Mutating a minibinder against acyl carrier protein

Target, acyl carrier protein: MATTEEIRSDLAEIVNEVAGIDVADVQLDKSFVDDLDVDSLSMVEVVVAAEEKFGVSIPDEEVKNLKTVGDAVSFIEKASANA

Starting binder: SLADRDEVYRVNREVARAAFKEAMRILKAEGIEIGADDEAGKEFGFRLFLEIFMRRLEAYPGLSEEKKRRIRGMSERIHRLAFSELLQKYLAAQ

All structures and outcomes here are computed predictions, not laboratory measurements.

Binder L2 rests against target E17, D6 grazes target E17 and V18, and L86 lies against target L41. How do L2H, D6R and L86F together affect the bound state?

Result: The bound state is predicted to be greatly destabilised, and the starting design stays. The mutant has no reliable modelled placement, so contacts cannot show which mutation is responsible.

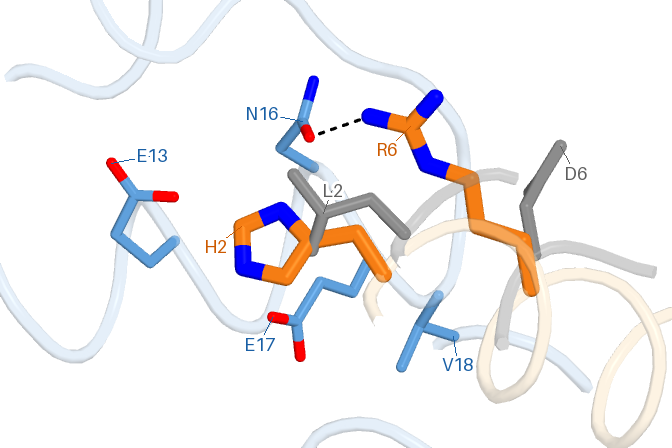
L2H and D6R near target E13, N16, E17 and V18, with old side chains gray, new ones orange and target residues blue. Dashes in these pictures mark polar contacts in a single prediction; only those that persist from model to model count as bonds in the text.

In binder helix 1, R17 forms a salt bridge with target D39 and touches target L41. How would affinity compare with R17K alone?

Result: Predicted affinity is roughly unchanged, and R17 stays. Lysine keeps the L41 contact but loses the bridge, which suggests that this charge pair is dispensable.

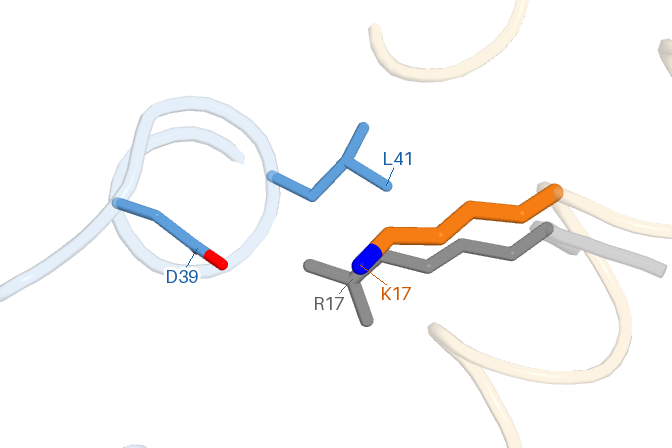
R17K beside target D39 and L41.

Binder Y9, also in helix 1, sits against target V18 and E45. Would you expect Y9A to help engagement?

Result: No, it is predicted to hinder engagement severely and is dropped. No dependable bound structure emerges. Alanine's methyl group probably cannot cover the surface that the tyrosine ring does.

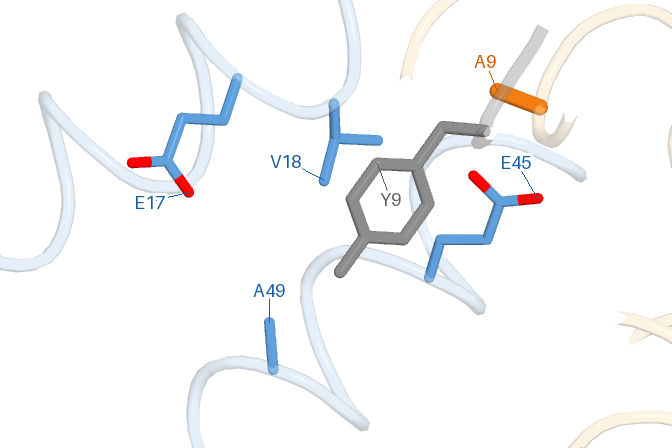
Y9A with target E17, V18, E45 and A49.

Binder R5 pairs with target E17, R17 contacts target D39 and L41, and L81 in helix 4 meets target V44 and D60. Are R5W, R17L and L81I worth making together?

Result: Probably not; binding is predicted to fall sharply, and none is kept. The mutant cannot be placed with confidence. Removing two positive charges facing an acidic surface may contribute, though no mutation is isolated.

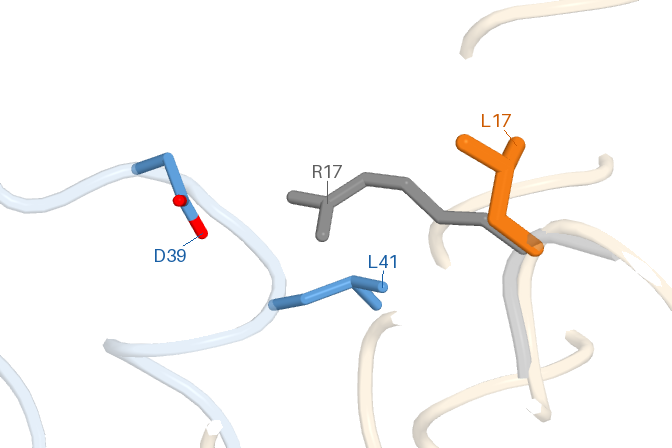
R17L, overlaid on the earlier design's pose, near target D39 and L41.

Binder R5 bridges to target E17, Y9 covers target V18 and E45, and K89 just reaches target S40. Is the R5H, Y9R, K89Y mutant affinity-enhancing, affinity-reducing or neutral?

Result: Strongly affinity-reducing in the prediction, so it is set aside. Its bound arrangement is uncertain. Losing the ring at position 9 could be enough, as with Y9A, but the other mutations may matter too.

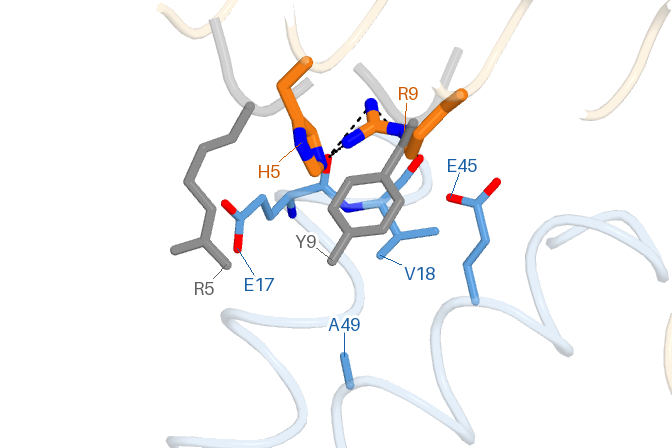
Y9R and R5H among target E17, V18, E45 and A49.

Binder D6, in helix 1, makes only glancing contact with target E17 and V18. How does D6Q rate for binding?

Result: Highly beneficial, the prediction says, and this becomes the best design so far. Glutamine hydrogen-bonds to the backbone of target N16 and rests against E17. The gain likely comes from longer reach, a hydrogen-bond donor and the removal of a negative charge beside a glutamate.

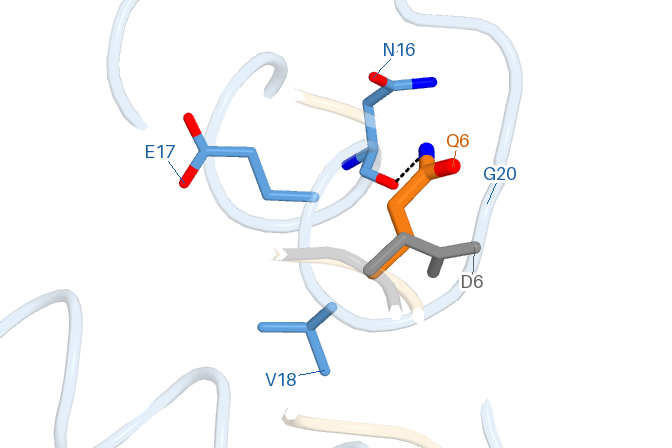
D6Q with target N16, E17, V18 and G20.

Binder R5 and Q6 hold the target's N16 and E17 patch, while R77 in helix 4 bridges to target E51 and D60 and hydrogen-bonds to the I58 backbone. What do R5H, Q6N and R77N do to the bound state?

Result: It is heavily destabilised in the model, so only D6Q carries forward. No trustworthy pose is found. All three side chains get shorter and two largely or wholly lose their charge, plausibly loosening both helices at once.

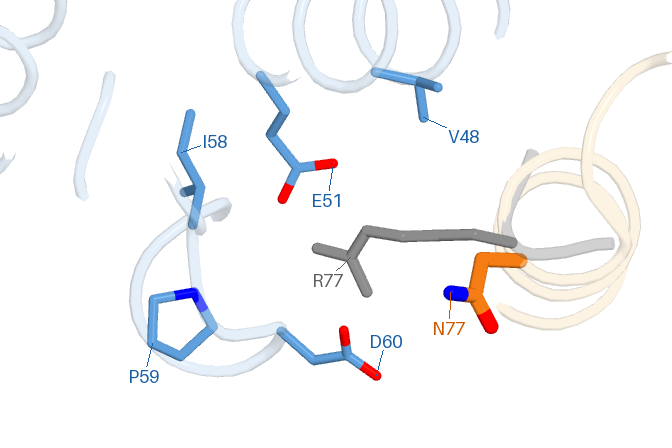
R77N, overlaid on the earlier design's pose, near target V48, E51, I58 and D60.

Binder Q6 bonds to the target's N16 backbone, and I78 in helix 4 touches target E45 and V48. Imagine the best design so far with Q6K and I78W: how would its affinity compare?

Result: Predicted affinity is much lower, and both are discarded. K6 touches target N16 and E17 without the hydrogen bond, while W78 adds target V44 to its contacts. The lost bond, the bulky ring or both may be responsible.

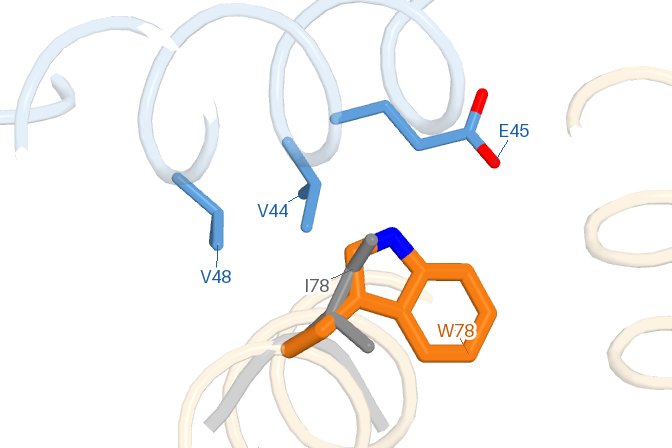
I78W against target V44, E45 and V48.

In binder helix 1, R5 pairs with target E17, N12 hydrogen-bonds to target E45, and R17 contacts target D39 and L41. Should R5K, N12R and R17W help engagement?

Result: No, they are expected to hinder it and are not adopted. K5 keeps its salt bridge and R12 gains one with target E45, but W17 loses D39 and only skims L41. Since R17K tolerates losing the bridge, reduced L41 packing or tryptophan's bulk is a likelier cause, though the other mutations may contribute.

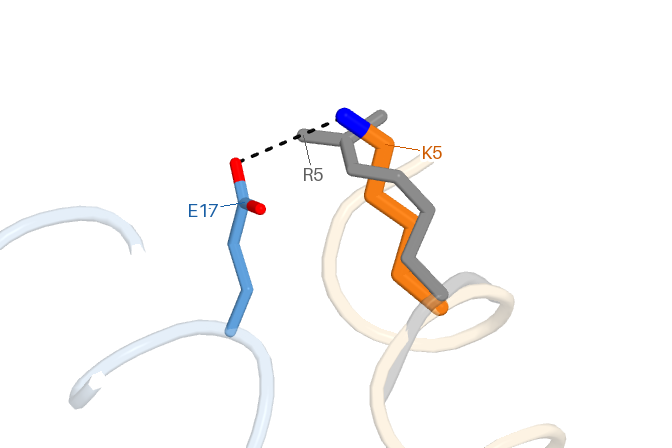
R5K beside target E17.

Binder A16 lightly brushes target L41, and I78 lies against target E45 and V48. Are A16S and I78V worth it?

Result: Not for binding; little change is predicted, and neither is kept. Both new residues make the same contacts as the old ones, so a slightly smaller aliphatic side chain seems adequate at position 78.

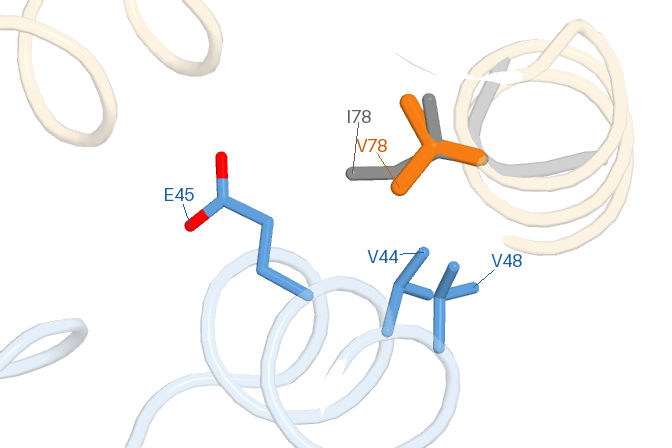
I78V with target V44, E45 and V48.

Binder Y9 rests on target V18 and E45, while A82 in helix 4 scarcely meets target L41 and V44. How would you classify the effect of Y9V with A82L on affinity?

Result: Sharply affinity-reducing, as computed, and the pair is dropped. There is no convincing bound model. Valine probably cannot replace the ring, in line with Y9A, and leucine might also crowd position 82.

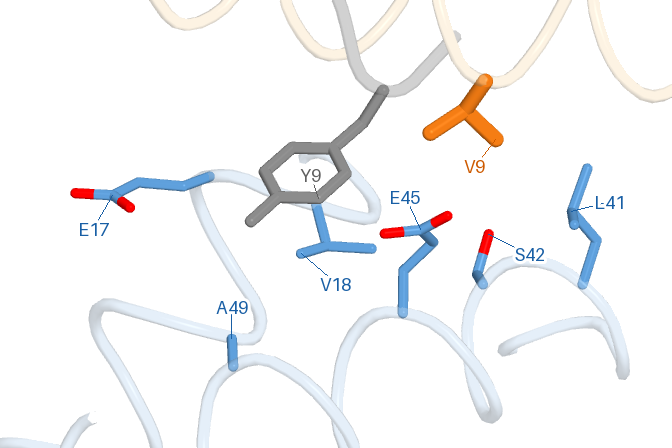
Y9V among target E17, V18, L41, S42, E45 and A49.

In binder helix 4, I78 touches target E45 and V48, and E85 hydrogen-bonds to target S40 and leans on L41. How would you rate I78L with E85V?

Result: Beneficial for predicted binding, and both join D6Q in the best design so far. L78 rests on target V48, and V85 trades the old contacts for target V44. Binder L81 now reaches target V47, while R77 loses its packing against target E51 but keeps the salt bridge. Better hydrophobic fit and less negative charge may explain the joint gain.

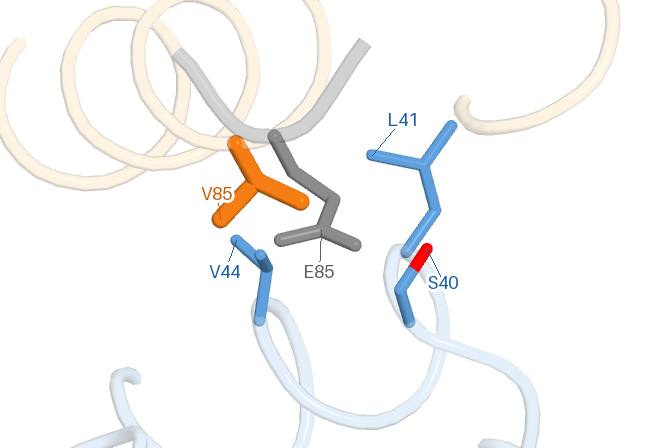
E85V near target S40, L41 and V44.

Binder N12 hydrogen-bonds to target E45, while S84 and K89 in helix 4 only graze target D60 and S40, respectively. How would you characterise the impact of N12Y, S84K and K89E on the bound state?

Result: It is predicted to be stabilised, and all three carry forward. K84 forms a salt bridge with target D60, E89 hydrogen-bonds to target S40, and L78 gains contact with target V44 and E45. Y12 hardly touches E45, so the additions along helix 4 plausibly outweigh that lost hydrogen bond.

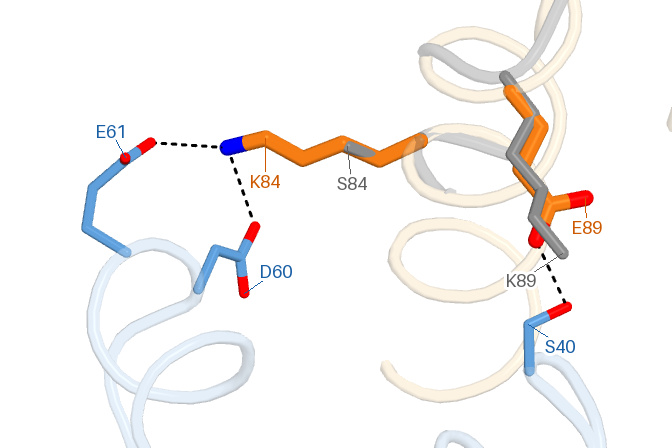
S84K and K89E with target S40, D60 and E61.

Binder L2 lies against target E17, and A82 is just within reach of target L41 and V44. How would a version with L2N and A82S compare in affinity?

Result: Modelled affinity is comparable, and the best design so far stands. N2 swaps the E17 contact for a hydrogen bond to target N16, perhaps an even trade, while S82 remains marginal.

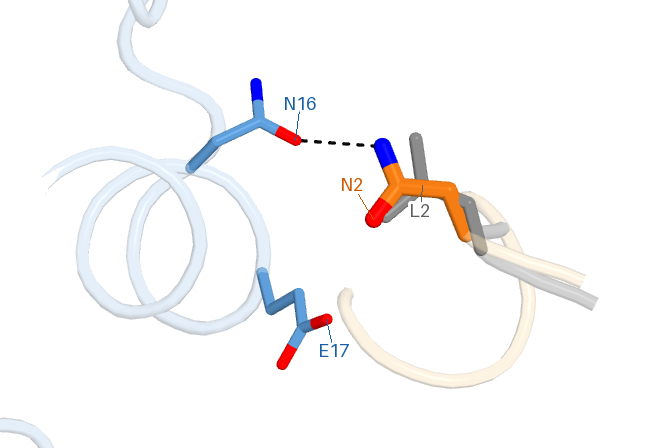
L2N beside target N16 and E17.

Binder Q6 bonds to the target's N16 backbone, Y9 covers target E17, V18 and E45, and R77 engages target V48, E51, I58 and D60. Would you expect Q6T, Y9M and R77K to help?

Result: No, predicted engagement is far poorer, and none is kept. T6 bonds to the target's E17 backbone instead, M9 loses target E17, and K77 keeps target E51 and I58 but loses V48 and D60. Binder V85 gains target S40, while L81 loses target V47. Each replacement appears to do only part of its predecessor's job, though their effects cannot be separated.

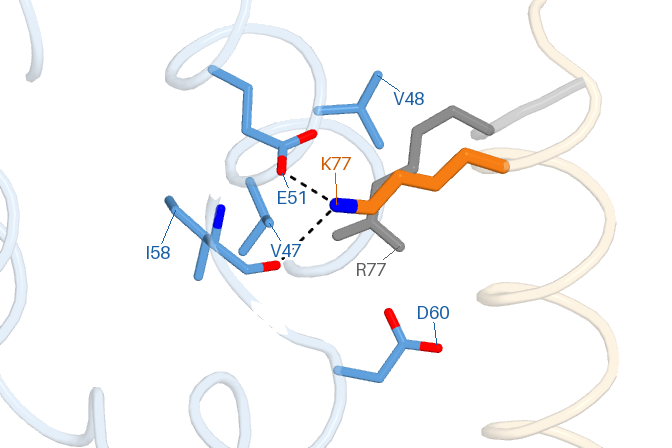
R77K among target V47, V48, E51, I58 and D60.

Binder L2, at the start of helix 1, touches target E17. Is L2Y worth making?

Result: Not for binding; no real change is expected, and leucine stays. Tyrosine only brushes target E13 and N16, suggesting that this position's E17 contact matters little.

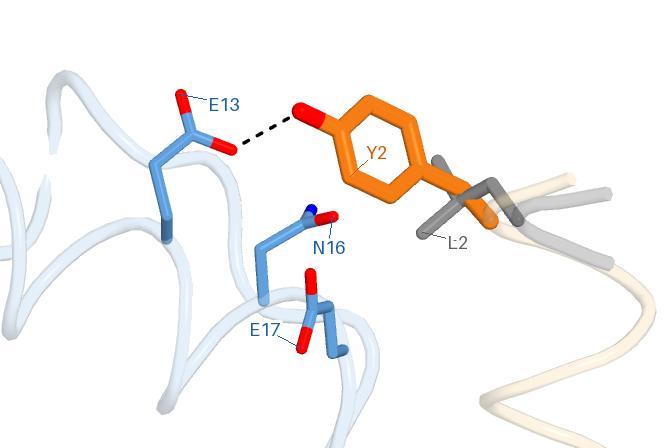
L2Y near target E13, N16 and E17.

The best design overall carries D6Q, N12Y, I78L, S84K, E85V and K89E, and is predicted to bind far better than the start.

Final binder: SLADRQEVYRVYREVARAAFKEAMRILKAEGIEIGADDEAGKEFGFRLFLEIFMRRLEAYPGLSEEKKRRIRGMSERLHRLAFKVLLQEYLAAQ

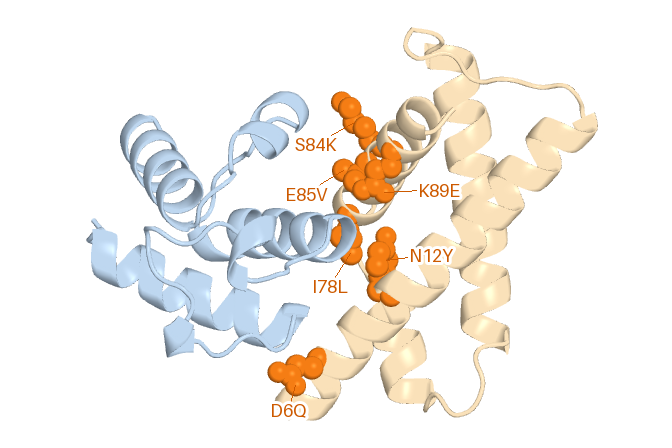
The final complex, with the target pale blue, the binder pale orange and side chains that differ from the start as orange spheres.

What does this target want from a binder? On binder helix 1, the predictions favor glutamine at 6, reaching the target's N16 backbone, and tyrosine at 9, covering target E17, V18 and E45. Single mutations support both. Arginines at 5 and 13 pair with target E17 and E45, though R13 is never varied. Position 17 accepts arginine or lysine, and position 2 is tolerant.

On binder helix 4, the predictions favor aliphatic side chains at 78, 81, 85 and 86 over target L41, V44, V47 and V48. Around them, R77 bridges to target E51 and D60, K84 also pairs with D60, and E89 hydrogen-bonds to target S40. These preferences rest on combined mutations and are less certain individually.

The predictions argue against aspartate at binder position 6 and against losing the ring at 9. More tentatively, they disfavor removing the positive charge at 5 or 77 and placing tryptophan at 17 or 78.